# Mutating a nanobody against flagellar protein FliS

The target was flagellar protein FliS from Planctomycetota.

Target sequence: MSQLGIYRKQSLSGGWTRIEMLVQIYDRAIASLDICCDALANGDNSLFSRHLIISQKAIVALHAGLKPEEDEVAYNVARLLHFVVVSIGEGRFADASRILKQLRSGFAAIIEEANQLEREGKIPAMASHDSYQSTA

Starting nanobody, numbered sequentially along the chain: QVQLQESGGGLVQPGGSLRLSCIASGRTSNTDLMGWFRQVPGKERTFVSGILLEDDNTYYVNSVKGRFTISRDRAKNTVYLQMNSLKPEDTAVYYCAAFEEDDELDYWGQGTQVTVSS

Modelled complex:
């Protein structure tokens, strides 16, 4: 299962684990862009091309999880992701990676808070959430 | 199991144009990226341009931006490189390549010579 599929599957379940998977998708994109930089410097065409694909698929997944029409924060994240895509197309992989690191750091604090609330029983675990919500 | 065949290379004067074609055949459903690389004798093969097949996003090395355009025809399984304002430093063998993320496989064509000289 691709990492894009993992993100989609977790978002259907709802809850705080979506944010954890979001951060993992950010981390994958960041790592792949850093690899693109190194692969170009070393002339490794297969490694460069593979991680270009991985990074773009991850960024598409991050963008697909946003609703910029409904939320100002989502709108600004979408604008930054667009700039990331432009930067990648221009070969500026380190700049793209830096912007993603900034976005990732903002979500890390949310994850720690959500994880604590789940352990305290104040929000449901993501895997069991759907069965309790179907009774409306 | 992807087969790639390039065409369209040749001799051209500086400032001229060529259009390279790359026909893909075989099991192309897993191909994520197609692109062009070039090699000058005695040097490593280097990236020129690529197109991501899911959304047609394109990528270029700085030295060809504004002069080269990558595109594709989905019906013909063909990727094109339109090369305008050609310079002597564009002289190289141009290779088409296809890449699959899930299988970590890459496929290469045989190459087509592009020569830019008076």

All structures and effects on binding were predicted by computer, and none was measured.

1. When it came to L33I in CDR1 with F99Y and E101S in CDR3, predicted binding got worse than that of the starting design, the first incumbent. The mutations moved a branch point, added a hydroxyl and removed a negative charge. Neither design could be placed reliably on FliS, so no contacts explained the difference.

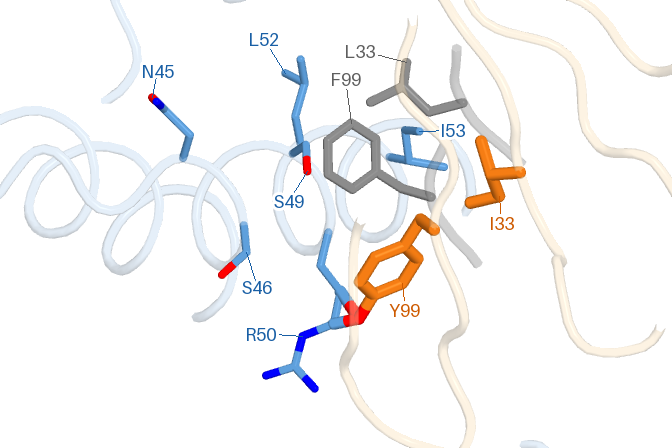
Binder mutations F99Y and L33I near target S49, L52 and I53, with old side chains in gray, new ones in orange and target residues in blue. Each close-up shows one of several predicted models, with close polar atoms joined by dashes; the text follows the consensus of the predictions, so the two can differ.

2. For the D106T variant, the predicted affinity declined. This CDR3 mutation exchanged a carboxylate for a neutral, branched alcohol. The binding geometry was uncertain both before and after, so the decline could not be traced to any interaction.

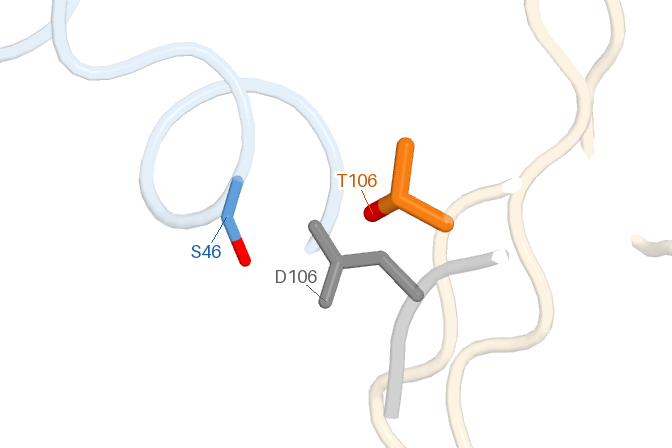
Binder mutation D106T beside target S46.

3. In the E104M variant, the modelled interaction with the target was weakened. A flexible hydrophobic side chain replaced an acid in CDR3, but the complex remained too poorly defined to show why this mattered.

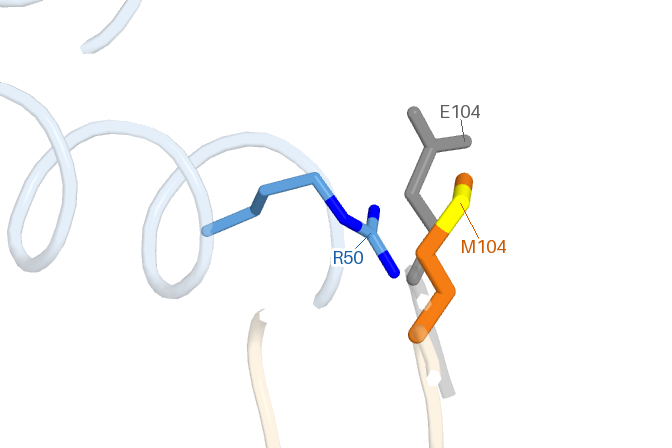
Binder mutation E104M beside target R50.

4. Against the incumbent, D32N in CDR1 with L52F and D55R in CDR2 was predicted to leave the nanobody a poorer binder. Together they made the loops more positive and bulkier. No dependable arrangement on FliS emerged to suggest a cause, and the starting design stayed in place.

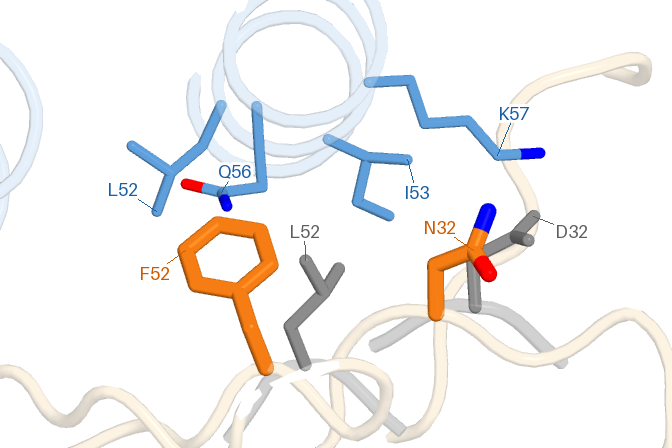
Binder mutations L52F and D32N near target L52, I53, Q56 and K57.

5. The N30D variant was predicted to bind far better and became the incumbent. For the first time, the nanobody took a well-defined position on FliS. Yet its new D30, in CDR1, made no lasting contact with the target, so direct interactions did not explain the gain. The added negative charge may have acted indirectly, through loop conformation or longer-range electrostatics.

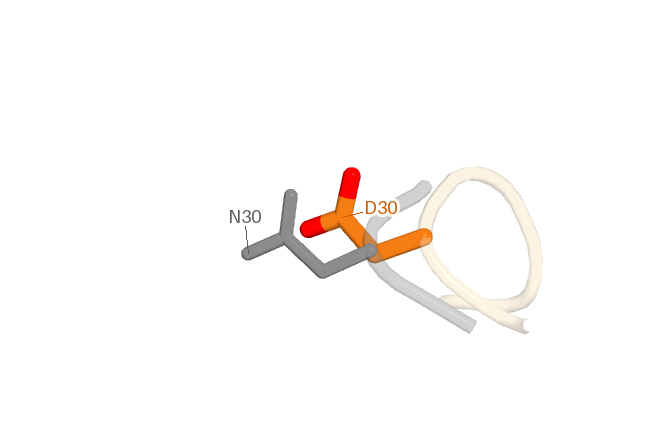
Binder mutation N30D, with no target residue close enough to be drawn.

6. With L33I, L52F and D106N, predicted binding got far worse. In the incumbent, binder L33 lay against target S49, L52 and I53, and binder L52 against target I53 and Q56. Binder D106 formed a hydrogen bond to target S46 and a salt bridge with target R50. The variant had no reliable placement. Altered packing or the missing charge could each have been responsible.

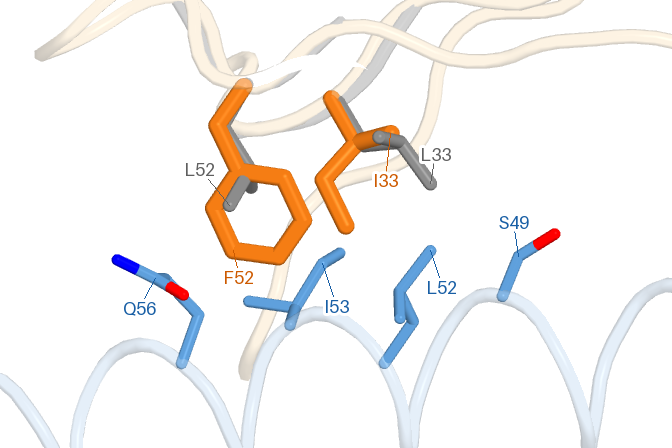
Binder mutations L33I and L52F, overlaid on the earlier design's pose, near target S49, L52, I53 and Q56.

7. For the L52S, D55N and E104P variant, the computed affinity declined steeply, and the binding geometry became uncertain. Serine offered little to replace the packing of binder L52 on target I53 and Q56. Binder D55, in CDR2, had been hydrogen-bonded to target Q56, while binder E104 had only grazed target R50. The three effects could not be separated here.

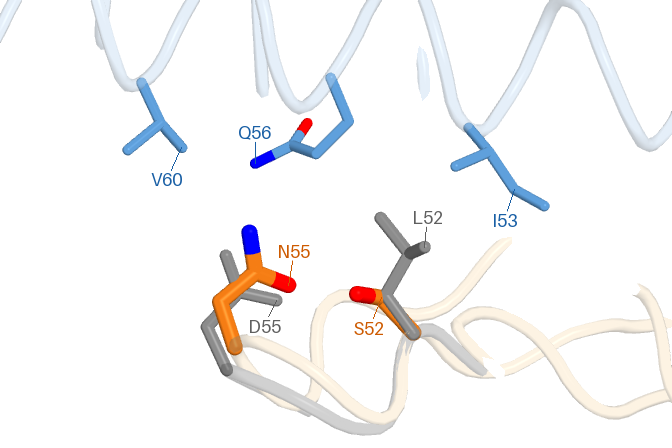
Binder mutations L52S and D55N, overlaid on the earlier design's pose, near target I53, Q56 and V60.

8. In the variant carrying E104P alone, the modelled interaction was greatly weakened, leaving no well-defined complex. Losing the marginal contact with target R50 seemed too small a cause. Proline restricts backbone rotation and lacks an amide hydrogen, so it may have distorted CDR3, where the neighbouring D103 backbone bonded to that arginine.

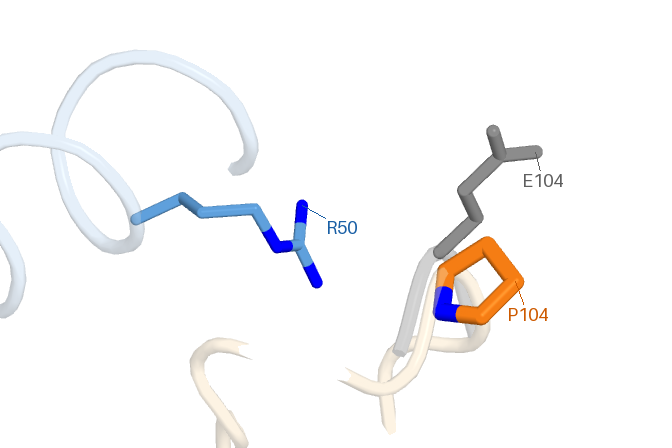
Binder mutation E104P beside target R50.

9. Against the incumbent, L52N was predicted to leave the nanobody a far poorer binder. The leucine had rested on target I53 and Q56, whereas the asparagine variant found no dependable position. Because the two side chains are broadly similar in shape, this single mutation suggested that the site needed a nonpolar surface.

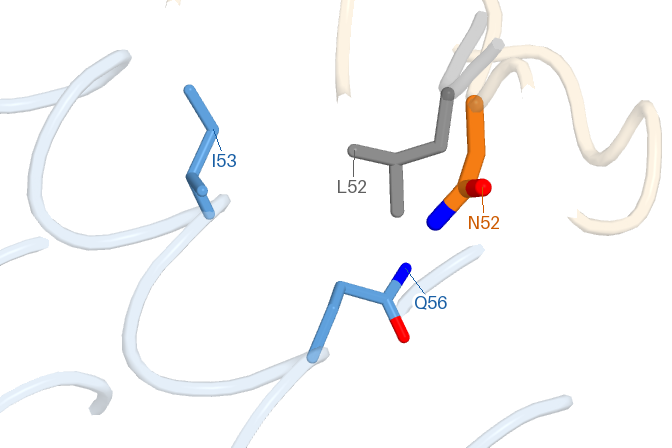
Binder mutation L52N near target I53 and Q56.

10. The D32V, L33N and F99L variant was predicted to bind far worse and was dropped. Binder D32 had packed against target I53 and formed a salt bridge with target K57, which valine cannot do. Asparagine put a polar group where binder L33 had covered target S49, L52 and I53, and leucine replaced the F99 ring that lay on target S49. With the complex now uncertain, none could be singled out.

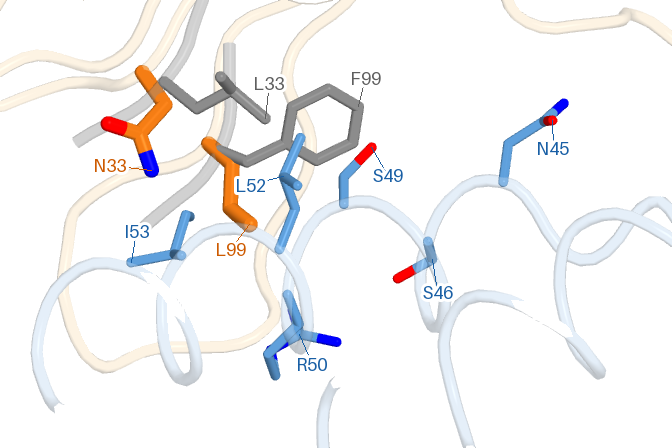
Binder mutations F99L and L33N, overlaid on the earlier design's pose, near target S49, L52 and I53.

11. When it came to D55E, T58H and D103G, predicted binding got far worse, with no trustworthy pose. Glutamate lengthened the binder side chain that had bonded to target Q56, and histidine enlarged a CDR2 residue that had just brushed target G89. Binder D103 had bonded to target R50 through its backbone. Glycine keeps those atoms, but its flexibility may have loosened the loop.

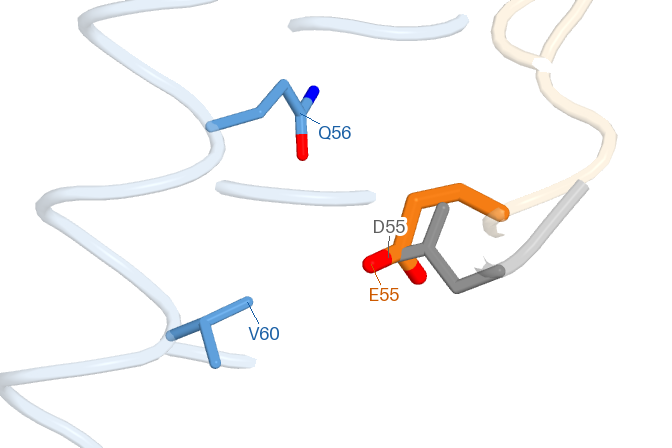
Binder mutation D55E near target Q56 and V60.

12. For the D55S, Y59Q and E101D variant, the expected affinity fell sharply, and placement on FliS became unreliable. Binder D55 and Y59, both in CDR2, had been hydrogen-bonded to target Q56, and the tyrosine also covered target L52, I88 and G89. Binder E101 had paired with target R28 and K57, packed against I53 and I54, and bonded to R50 through its backbone. Aspartate kept the charge but perhaps lacked the reach, although the other mutations could equally have caused the fall.

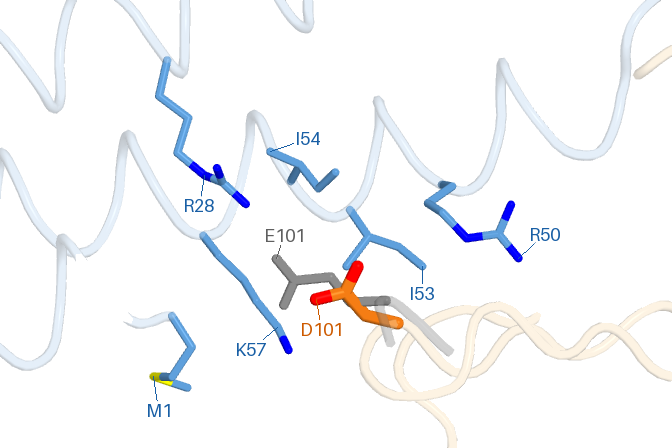
Binder mutation E101D, overlaid on the earlier design's pose, near target R28, R50, I53, I54 and K57.

13. In the N57F variant, the modelled interaction was severely weakened, and the complex lost its definition. Binder N57, in CDR2, had made only glancing contact with target Q56 and V85. Those contacts did not account for so large an effect, but a bulky ring may have crowded the interface or disturbed the loop.

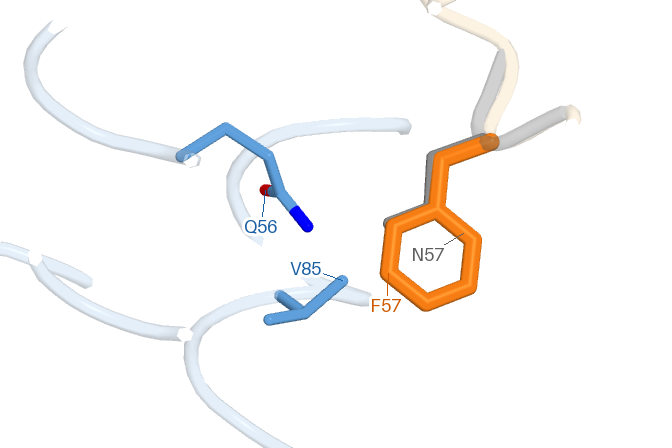
Binder mutation N57F near target Q56 and V85.

14. Against the incumbent, which now carried D30, D106T was predicted to leave the nanobody a far poorer binder, without a reliable pose. Threonine can form hydrogen bonds, as the aspartate had with target S46, but it cannot form the salt bridge with target R50. Together with variants 2 and 6, this pointed to a need for negative charge at binder position 106.

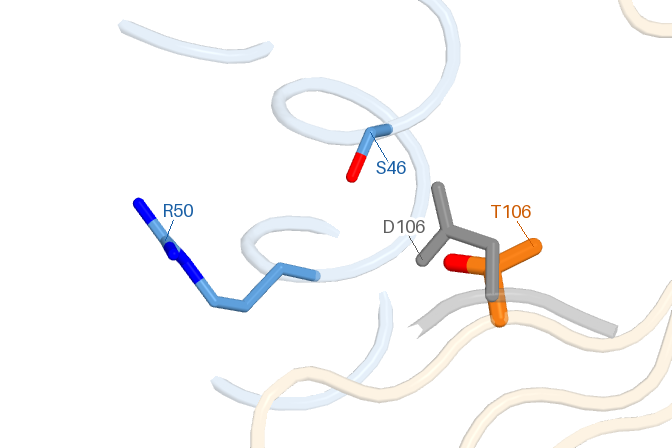
Binder mutation D106T near target S46 and R50.

15. The D32E, L33G and F99L variant was predicted to bind far worse and was set aside. Glutamate preserved the charge facing target K57, though on a longer arm. Glycine removed the binder side chain covering target S49, L52 and I53, while F99L reduced the bulk against S49. Lost packing was a plausible cause, but the variant gave no dependable complex to confirm it.

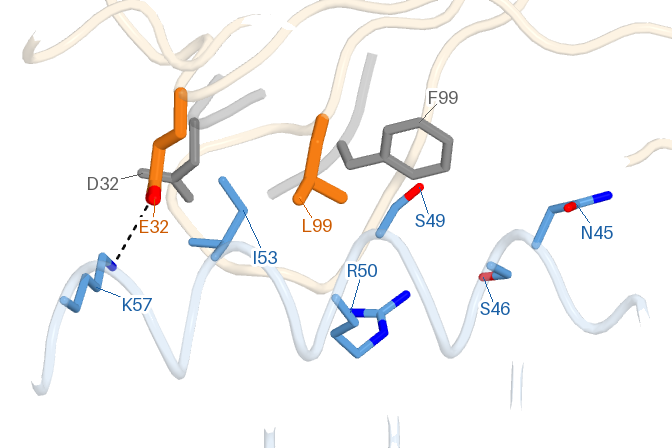
Binder mutations F99L and D32E near target S49, I53 and K57.

16. With L52S, F99N and E101G, predicted binding got far worse, and the geometry was again uncertain. Smaller polar residues replaced binder L52 and F99, which had rested on the target helix bearing S49, I53 and Q56. Glycine removed the acid that had paired with target R28 and K57. Packing and charge were lost together, so their shares remained unknown.

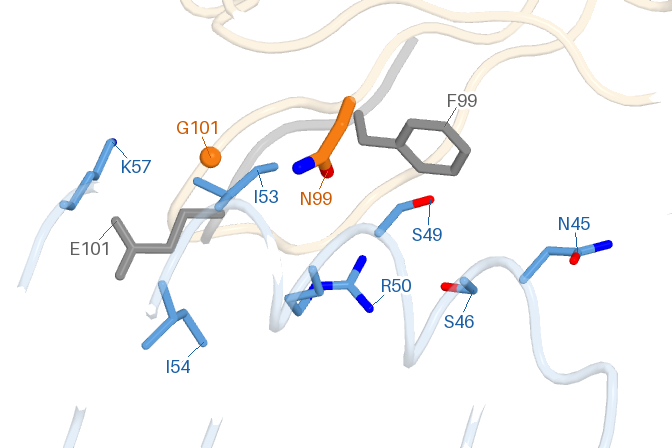
Binder mutations E101G and F99N, overlaid on the earlier design's pose, near target S49, I53, I54 and K57.

17. For the T31I, M34I and D55N variant, the predicted affinity improved, and it became the incumbent. Binder positions 31 and 34, in CDR1, had no persistent target contact before or after. N55 gave up the aspartate's hydrogen bond to target Q56 and only skimmed target V60, so that bond was evidently dispensable here. The backbone hydrogen bond to target R50 also passed from binder E101 to E100. These shifts did not clearly explain the gain, and no single mutation could be credited.

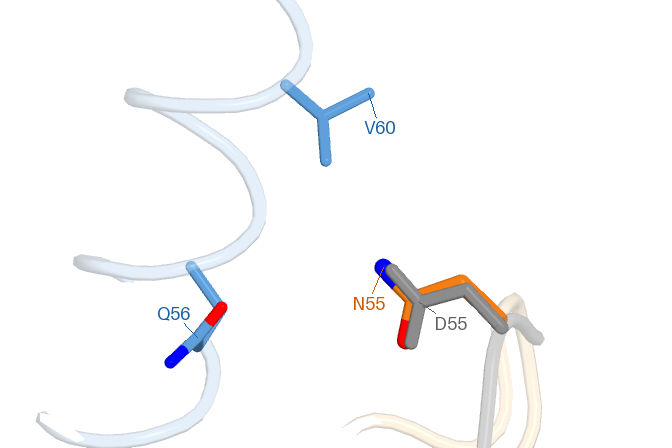
Binder mutation D55N near target Q56 and V60.

18. In the L52I, Y59M and E104K variant, the modelled interaction was strengthened, and all three mutations were kept. Binder I52 retained the leucine's packing on target I53 and Q56. Binder M59 kept the tyrosine's packing on target L52, I88 and G89 and also reached target F93, perhaps because a flexible nonpolar chain fitted that patch well. Binder K104 grazed target R50 as the glutamate had, despite the reversed charge. The extra packing was a plausible source of the gain, but it was not tested alone.

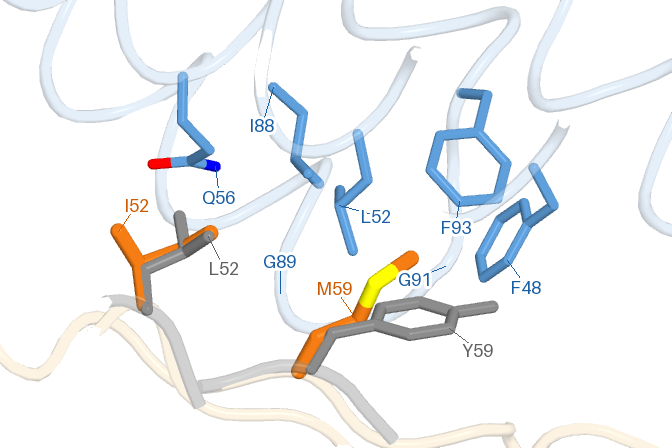
Binder mutations Y59M and L52I near target L52, Q56, I88, G89 and F93.

Variant 18 was the best design overall, with a confidently modelled interface and far better predicted binding than the start. It carried N30D, T31I, M34I, L52I, D55N, Y59M and E104K.

Final sequence: QVQLQESGGGLVQPGGSLRLSCIASGRTSDIDLIGWFRQVPGKERTFVSGIILENDNTMYVNSVKGRFTISRDRAKNTVYLQMNSLKPEDTAVYYCAAFEEDDKLDYWGQGTQVTVSS

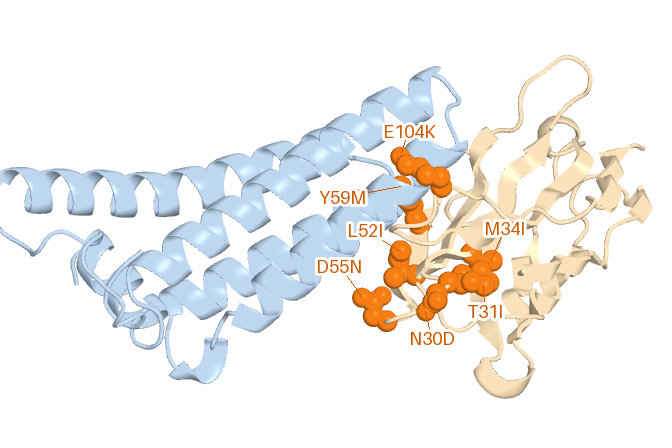
The whole final complex, with the target in pale blue, the binder in pale orange and side chains that differ from the start as orange spheres.

The predictions favored acidic binder residues opposite the basic side chains of FliS: D32 for target K57, E101 for target R28 and K57, and D106 for target R50. Of these, only D106 was tested alone. Target R50 also bonded to the CDR3 backbone at binder E100, D103 and L105, which argued for preserving that loop's shape. Aspartate was strongly favored at binder position 30, despite making no steady contact.

Packing called for nonpolar side chains: binder L33 and F99 over the target helix around S49, leucine or isoleucine at binder position 52 against target I53 and Q56, and M59 on the patch around target I88 and F93. Binder N57 supplied a hydrogen bond to target Q56. The unmutated framework also contributed, with F37 and R45 meeting target N45, F47 lying on target L40 and F48, Y60 bonding backbone to backbone with target G89, and K65 pairing with target E90.

Among single mutations, the predictions disfavored a polar amide at binder position 52, a bulky ring at 57, proline or methionine at 104, and loss of the acid at 106. Combinations that altered binder positions 32, 33, 99 or 101 always fared worse, so the predictions favored leaving those residues unchanged.